# Swaps in a minibinder against a Dactylosporangium DUF4258 domain-containing protein

Target sequence: MVCYLPAVFPDPDPPVKPADCAALAERLVTLPFPPAATAADDWIIGRATSGPDRHFAPIAASEVLEDAPAERWTKAQDRLERRLLEVVQSLTAAWGPSQIHSFAPDFDRIIAGQAVRPVVEDITLFAYGHHANVWHRSGRTVCVVLGQLDKHYPIVLMIAVTAEPLGDGFADFRSRDDRTE

Starting binder: MTELMQMYLNKMDYDAFMVKFFEFRLEKAKNDPDGTEEEIEYLEEEIEWHKKQYEYIKREYEEEKAANQ

Co-folded model of the target and the binder:
């Protein structure tokens, strides 16, 4: 039976300033992965989750905007995209420039009903732009990801650390004209 | 091409892909014997929402592009 009552979520984790994100990311790079997930799917509401192949650490979140006018949703998204740029700049100062990873091949696999690693699927279905800024640190992959699972959840900016590389994804922004078809 | 213009292109790309993803899920839900009317309505609303967001961001991109000529 489908419940129509409004969703009530725990508060998101406190925001992390962009200037503190390099230290947070270094900690997550060294933090052991637990053998089982610490909290199922709490990252989609802005709360940290770790598991055998990932640390997902939300650093900012919007309120839930499902019933909001489109202008308020766009304003919240723009605010978090500005924060994304500040975080990327902070990590770039610490680690050098990121690579841009594309989840488009994984998205195509998902649409075709094909298997995708769970951590890659989670990020692919969450991330705005089907791309992420990515660094490779100490055998782990660090992503800065802005996304939202669907309109019923907050917009979340997170640092995601994965145990394995994301795969052979490719981003080429020079092909932008193909997007409008 | 400014960083803001690139962000708008990334938002448009995201919304376009999410339309494709929710259309895929909608087709599966319509063919699922356990599918519910509530799930179908949810998916149709998500598709419409992402289409509207795409058009909002496209307008913002074109305005920013014109301001940088």
């Amino acid at each position: 039976m489908v419940c129509y009552l409004p969703a009530v979520f725990p508060d998101p984790d406190p925001p992390v300033k962009p200037a503190d994100c390099a230290a947070l990311a270094e900690r997550l790079v060294t933090l052991p992965f637990p053998p089982a997930a610490t909290a199922a799917d709490d990252w989609i509401i802005g709360r940290a989750t770790s598991g055998p192949d990932r640390h997902f650490a939300p650093i900012a979140a919007s309120e839930v905007l499902e019933d909001a006018p489109a202008e308020r949703w766009t304003k919240a998204q723009d605010r978090l995209e500005r924060r994304l740029l500040e975080v990327v700049q902070s990590l770039t100062a610490a680690w050098g420039p990121s690579q841009i990873h594309s989840f488009a091949p994984d998205f195509d696999r998902i649409i075709a009903g094909q298997a995708v690693r769970p951590v890659v699927e989670d990020i692919t279905l969450f991330a705005y732009g089907h791309h992420a800024n990515v660094w490779h640190r100490s055998g782990r992959t660090v992503c800065v990801v802005l996304g939202q699972l669907d309109k019923h959840y907050p917009i979340v900016l997170m640092i995601a650390v994965t145990a394995e590389p994301l795969g052979d994804g490719f981003a080429d922004f020079r092909s932008r004209d193909d997007r409008t078809e | 091409m400014t960083e803001l213009m690139q962000m708008y292109l990334n938002k448009m790309d995201y919304d376009a892909f999410m339309v494709k993803f929710f259309e895929f899920r909608l087709e599966k839900a319509k063919n699922d014997p356990d599918g519910t009317e509530e799930e179908i309505e949810y998916l149709e609303e998500e598709i419409e929402w992402h289409k509207k967001q795409y058009e909002y961001i496209k307008r913002e991109y074109e305005e920013e592009k014109a301001a940088n000529q």

Nothing here was measured: all structures and outcomes are computed predictions.

## Candidate 1

For binding to the target, p.Glu46Gln was predicted to be detrimental. The swap removed a negative charge from binder helix 2. Neither the starting design nor this candidate had a reliable pose, so contacts could not explain the result. The start remained the baseline, the design to beat.

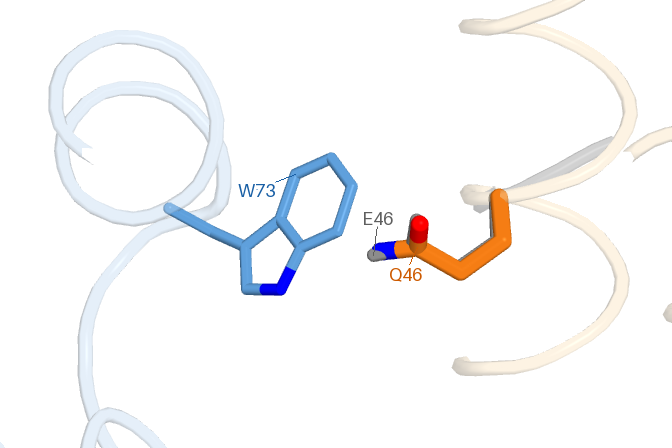
The p.Glu46Gln swap and target Trp73, with the old binder laid onto the new pose; close-ups show old side chains gray, new ones orange and target residues blue. Only one of the repeated predictions is pictured each time, with dashes for its possible hydrogen bonds; the discussion ignores those that don't recur across predictions.

## Candidate 2

The variant combining p.Asn10Gln, p.Glu38Ile and p.Tyr42Ile was predicted to be affinity-lowering. It lengthened an amide side chain in binder helix 1 and put two branched hydrocarbons in helix 2. Placement on the target stayed uncertain, leaving the cause unclear, and the swaps were dropped.

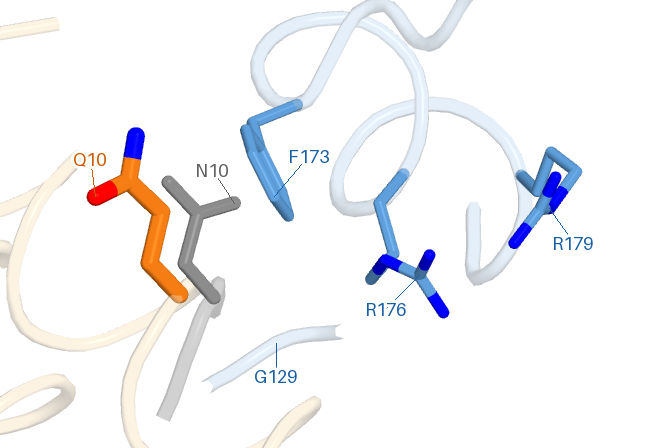
The p.Asn10Gln swap with target Gly129, Phe173, Arg176 and Arg179.

## Candidate 3

With p.Leu9Trp, p.Asp13Ser and p.Gln53Asp applied, predicted binding was reduced. Binder helix 1 gained bulk and lost a charge, while helix 2 gained an acid. Again there were no trustworthy contacts to interpret, and the baseline stood.

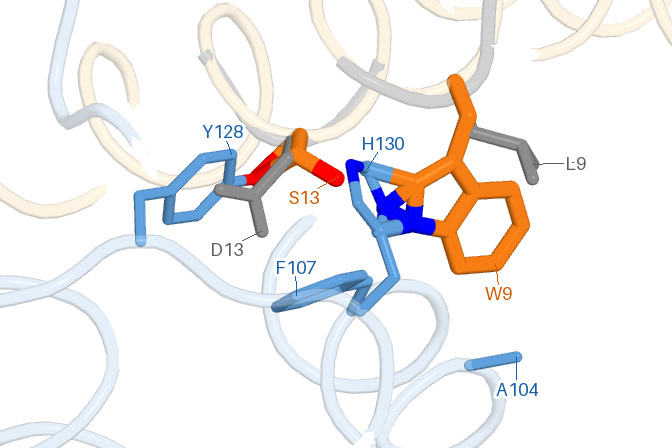
The p.Asp13Ser and p.Leu9Trp swaps with target Ala104, Phe107, Tyr128 and His130, the old binder laid onto the new pose.

## Candidate 4

Introduced into the baseline, p.Phe17Tyr produced a gain in predicted binding. The binder now had a credible pose, with Tyr17 in helix 1 resting against target Ala104, Phe107 and His130. Tyrosine keeps the aromatic ring and adds a hydroxyl, which may have suited this partly greasy, partly polar patch. This candidate became the baseline.

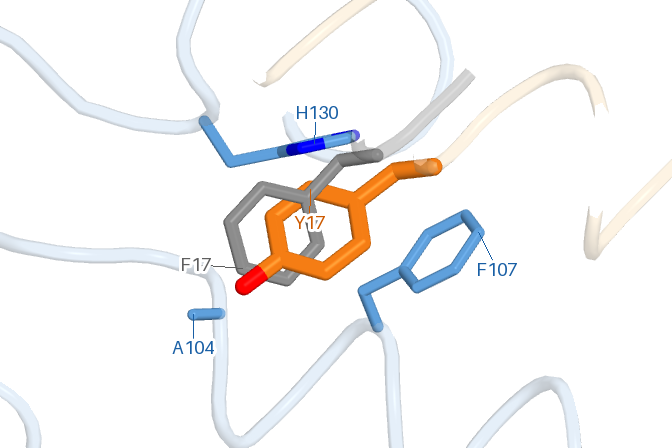
The p.Phe17Tyr swap with target Ala104, Phe107 and His130.

## Candidate 5

The predicted outcome of p.Gln53Met for engagement of the target was a loss. Gln53, in binder helix 2, had lain against target Trp73. Methionine might seem a natural partner for that ring, yet the pose became uncertain. Perhaps the site preferred a neutral polar group. Gln53 stayed.

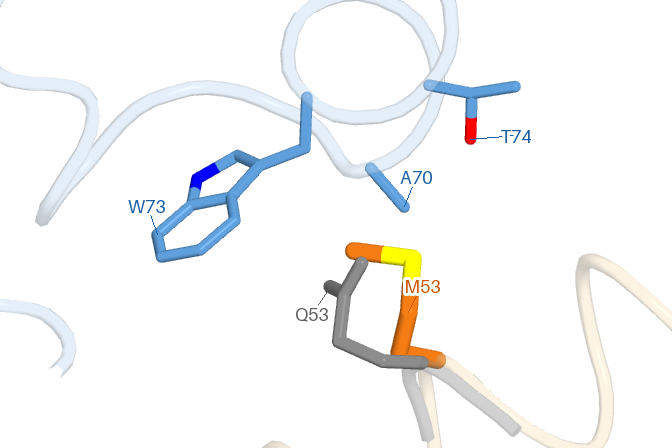
The p.Gln53Met swap with target Ala70, Trp73 and Thr74.

## Candidate 6

For binding to the target, the combination of p.Lys11Asn, p.Asp32Ser and p.Glu46Gln was predicted to be strongly detrimental. Binder Lys11 had reached target Trp73, Gln77 and Tyr128, while Asp32, in the binder's loop, had no lasting contact. Binder Glu46 had touched target Lys151 but sat near the like-charged Asp150.

Any relief of that repulsion was not enough to preserve a defined pose. Shortening Lys11 plausibly cost packing, though blame could not be assigned to one swap. All were discarded.

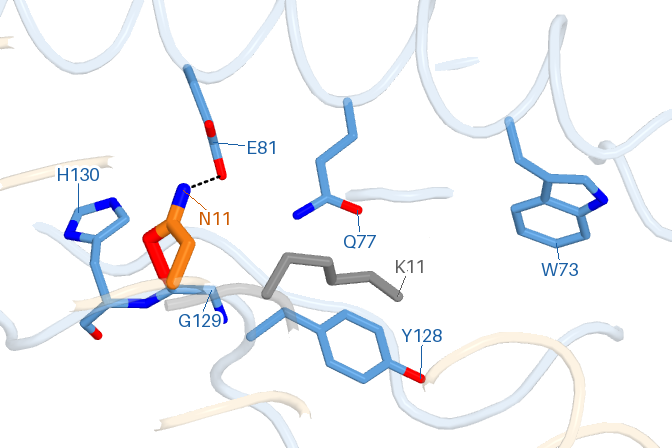
The p.Lys11Asn swap with target Trp73, Gln77, Glu81, Tyr128, Gly129 and His130.

## Candidate 7

Variant p.Ile57Tyr was classed by the prediction as affinity-lowering. Ile57, in binder helix 2, had leaned on target Thr74. The larger ring may have fitted poorly against the target helix, although no dependable pose remained to show this. Ile57 was kept.

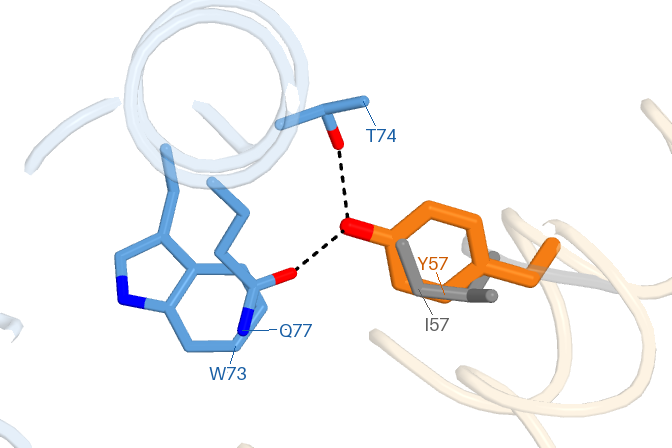
The p.Ile57Tyr swap with target Trp73, Thr74 and Gln77.

## Candidate 8

With p.Met7Phe, p.Trp49Phe and p.Glu60Lys applied, binding was expected to be reduced. Binder Met7 had met target Glu81 and Leu85, and binder Trp49 had covered target Trp73 and Lys151. Binder Glu60 had no regular partner. Shrinking the tryptophan or placing a rigid ring near the target's acid could each have unsettled the pose, which was no longer reliable. The baseline was unchanged.

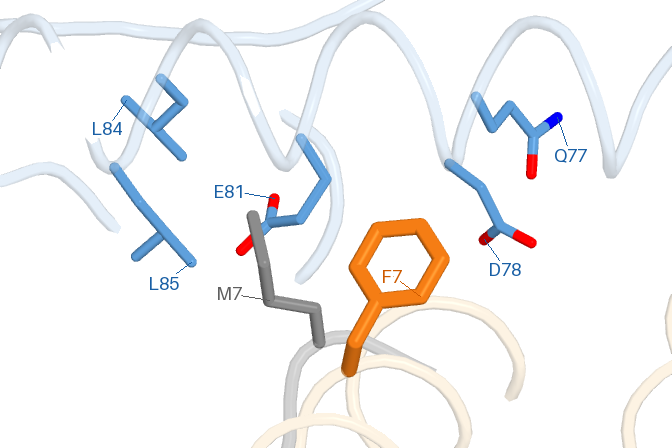
The p.Met7Phe swap with target Gln77, Asp78, Glu81, Leu84 and Leu85.

## Candidate 9

Introduced together, p.Leu4Met, p.Asp13Tyr and p.Tyr56Trp produced a large loss in predicted binding. Binder Leu4 had only grazed target Asp78 and Arg82. Binder Asp13, however, had formed a salt bridge with target Arg176, and binder Tyr56 had lain across target Ala70, Glu71 and Thr74. Removing the charge pair or enlarging the ring might explain why the pose became uncertain. None of the swaps was kept.

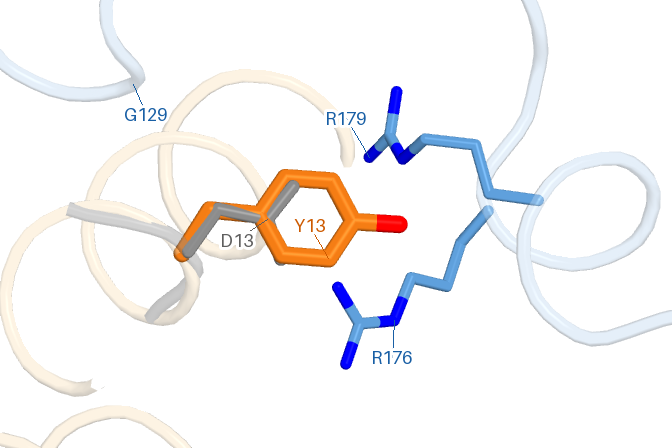
The p.Asp13Tyr swap with target Gly129, Arg176 and Arg179, the variant laid onto the earlier pose.

## Candidate 10

The predicted outcome of p.Tyr14Gly, p.Tyr17Asn and p.Phe21Tyr for engagement of the target was a large improvement. All three sat in binder helix 1, and the pose shifted.

Binder Tyr14 had packed against target Ala127 and Tyr128 and hydrogen-bonded to the backbone of Gln148. Its replacement, Gly14, used its own backbone to bond with target His130. Binder Asn17 gave up the tyrosine's contacts with target Ala104 and His130, but kept Phe107 and hydrogen-bonded to the backbone of Tyr128. Binder Tyr21 retained the hydrophobic cluster of target Phe107, Ile110 and Leu125 and added Ile111.

Elsewhere, the backbone of binder Asn10 bonded to target His130, binder Phe24 reached target Gly113, and binder Tyr42 reached target Asp150. Binder Glu3 left target Leu85. Removing two bulky rings probably let the helix settle closer to the target loop, but no swap could be credited alone. All three entered the baseline.

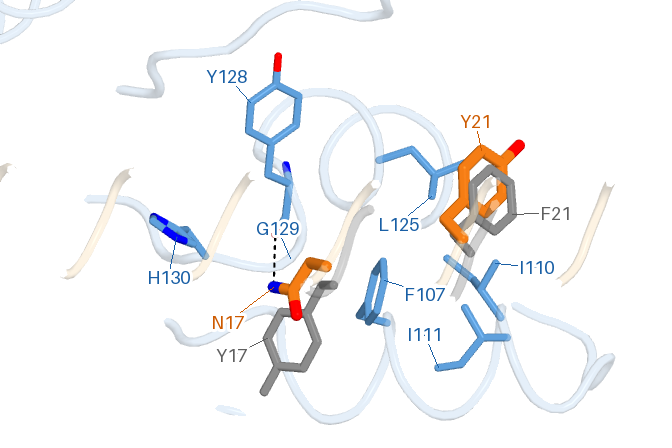
The p.Phe21Tyr and p.Tyr17Asn swaps with target Phe107, Ile110, Ile111, Leu125, Tyr128, Gly129 and His130.

## Candidate 11

For binding to the target, the set p.Asn17Phe, p.Tyr21Phe and p.Glu38Pro was computed to be severely detrimental, and no clear pose survived. Phenylalanine could not supply binder Asn17's side-chain hydrogen bond to the target Tyr128 backbone, and binder position 21 lost its hydroxyl. Binder Glu38 had no persistent target contact, but proline could have disturbed helix 2. These effects were inseparable, and the baseline held.

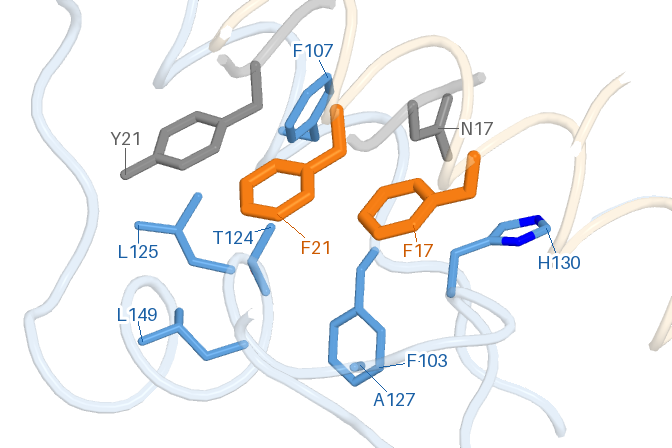
The p.Asn17Phe and p.Tyr21Phe swaps with target Phe103, Phe107, Thr124, Leu125, Ala127, His130 and Leu149.

## Candidate 12

Variant p.Glu45Trp was predicted to be sharply affinity-lowering. Glu45, in binder helix 2, had formed a salt bridge with target Lys151. Tryptophan offered bulk but no charge, and the binder could no longer be placed with confidence. This suggested that the charge pair helped anchor the helix. Glu45 was retained.

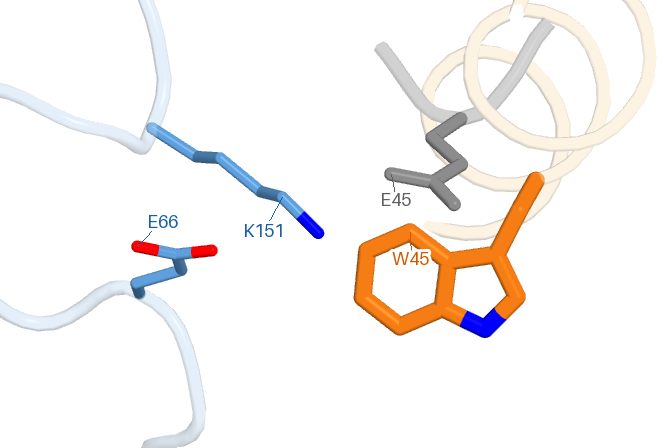
The p.Glu45Trp swap with target Glu66 and Lys151.

## Candidate 13

With p.Tyr21Trp applied, modelled binding was reduced. Binder Trp21 still touched target Phe107, Ile110 and Leu125 but missed Ile111, and a new contact between binder Lys20 and target Phe107 did not compensate. The cluster apparently fitted tyrosine's shape better than the broader indole, so Tyr21 stayed.

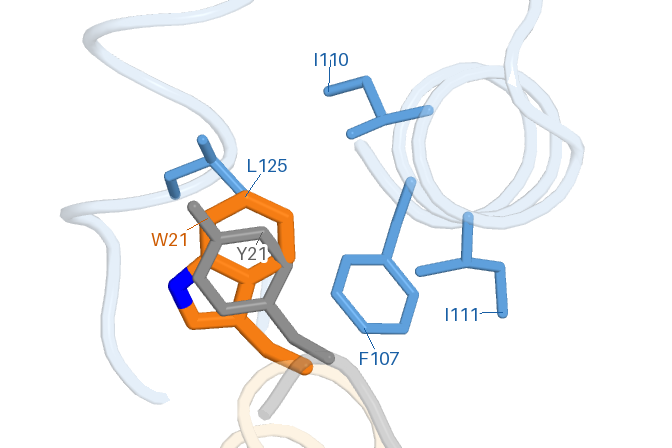
The p.Tyr21Trp swap with target Phe107, Ile110, Ile111 and Leu125.

## Candidate 14

Introduced into the baseline, p.Lys20Glu, p.Tyr21Asp and p.Glu38Trp produced a steep loss in predicted binding and left the pose unresolved. Binder Lys20 had just brushed target Ile111, and binder Glu38 had no stable partner. The likeliest cause, though not isolated, was replacing binder Tyr21 with a short acid, since burying charge among hydrophobic residues is costly. The candidate was set aside.

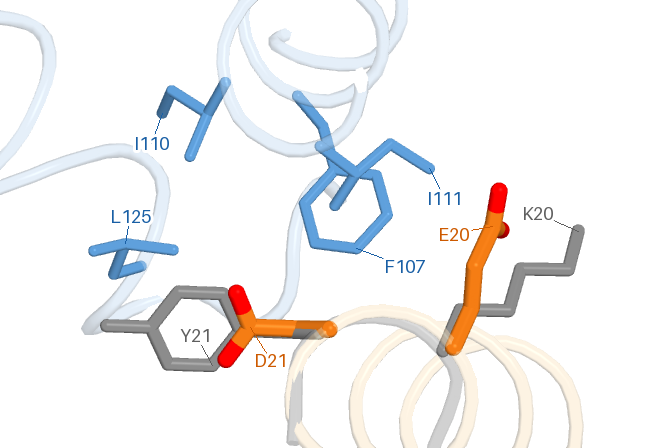
The p.Tyr21Asp and p.Lys20Glu swaps with target Phe107, Ile110, Ile111 and Leu125, the variant laid onto the earlier pose.

## Candidate 15

The predicted outcome of p.Asn17Ser for engagement of the target was a large loss. Binder Ser17 still touched target Phe107, but hydrogen-bonded to His130 instead of the Tyr128 backbone. Binder Asn10 and Gly14 lost their backbone bonds to that histidine, and binder Met18 lost contact with target Tyr128, although binder Ile57 picked up target Trp73. The shorter side chain seemed to have traded a network for one local bond. Asn17 remained.

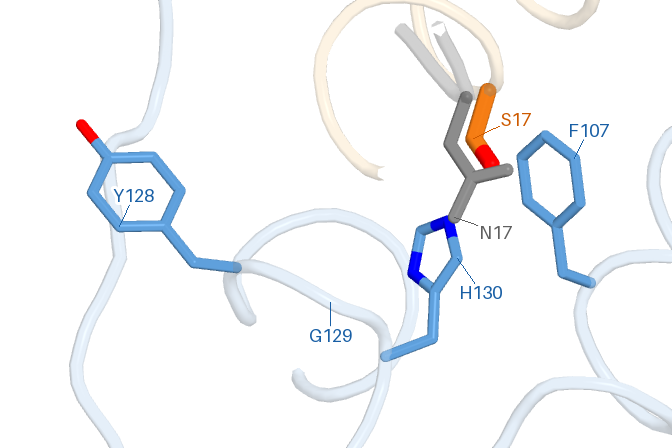
The p.Asn17Ser swap with target Phe107, Tyr128, Gly129 and His130.

## Candidate 16

For binding to the target, p.Met18Leu was predicted to be highly detrimental. Both side chains packed against target Tyr128, and the losses appeared elsewhere along binder helix 1: Met7 left target Glu81, Lys11 left target Gln77, and Gly14 lost its bond to target His130. Branched leucine may have nudged the helix where flexible methionine could adapt. Met18 was kept.

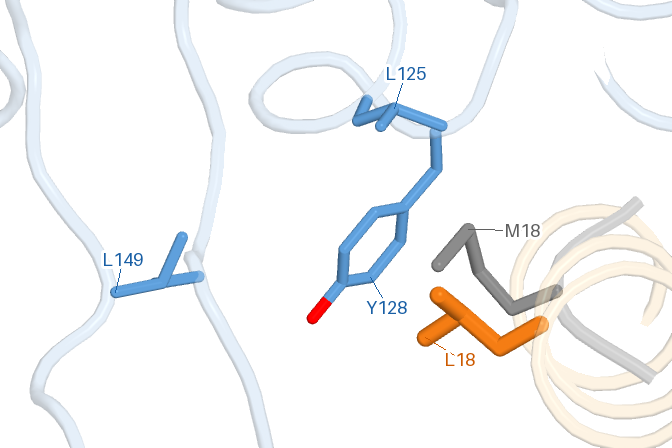
The p.Met18Leu swap with target Leu125, Tyr128 and Leu149.

## Candidate 17

Variant p.Met7Lys was predicted to be affinity-enhancing. Met7, in binder helix 1, had packed against target Asp78 and Glu81. Lys7 only skimmed them, while binder Lys11 gained a hydrogen bond to target Gln77. A positive charge plausibly suited this acidic patch even without close packing. The swap was carried forward.

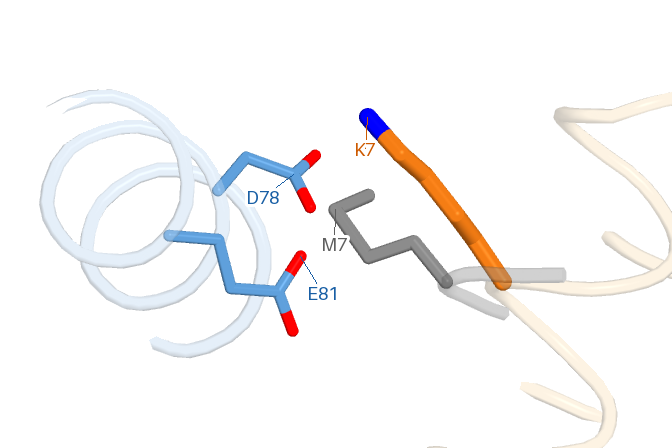
The p.Met7Lys swap with target Asp78 and Glu81.

## What the predictions favored

Candidate 17 was the best design overall, with a confidently modelled interface and far better predicted binding than the start. It carried p.Met7Lys, p.Tyr14Gly, p.Phe17Asn and p.Phe21Tyr.

Final binder: MTELMQKYLNKMDGDANMVKYFEFRLEKAKNDPDGTEEEIEYLEEEIEWHKKQYEYIKREYEEEKAANQ

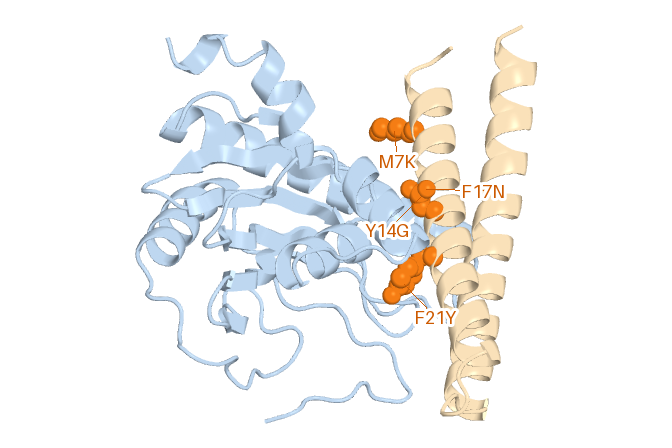
The final complex, with the target pale blue, the binder pale orange and side chains that differ from the start as orange spheres.

On binder helix 1, the predictions favored Tyr21 against target Phe107, Ile110, Ile111 and Leu125, flanked by binder Lys20 and Phe24. Beside the target loop from Tyr128 to His130, they favored close hydrogen bonding through binder Asn10, Asp13, Gly14 and Asn17, with flexible Met18 against the target tyrosine. Positive charge suited target Asp78 and Glu81, which formed salt bridges with binder Lys11 and had binder Lys7 nearby.

On helix 2, they favored an acid at binder position 45 opposite target Lys151. Binder Tyr42 and Glu46 also engaged that loop, and binder His50 met target Tyr128. Binder Trp49 and Gln53 covered target Trp73, while binder Tyr56 rested on target Ala70 and Glu71.

The single swaps to avoid in this final pose were tryptophan at binder position 21 or 45, serine at 17 and leucine at 18. Grouped swaps also cautioned, less directly, against an acid facing the hydrophobic cluster or a shorter side chain at binder position 11.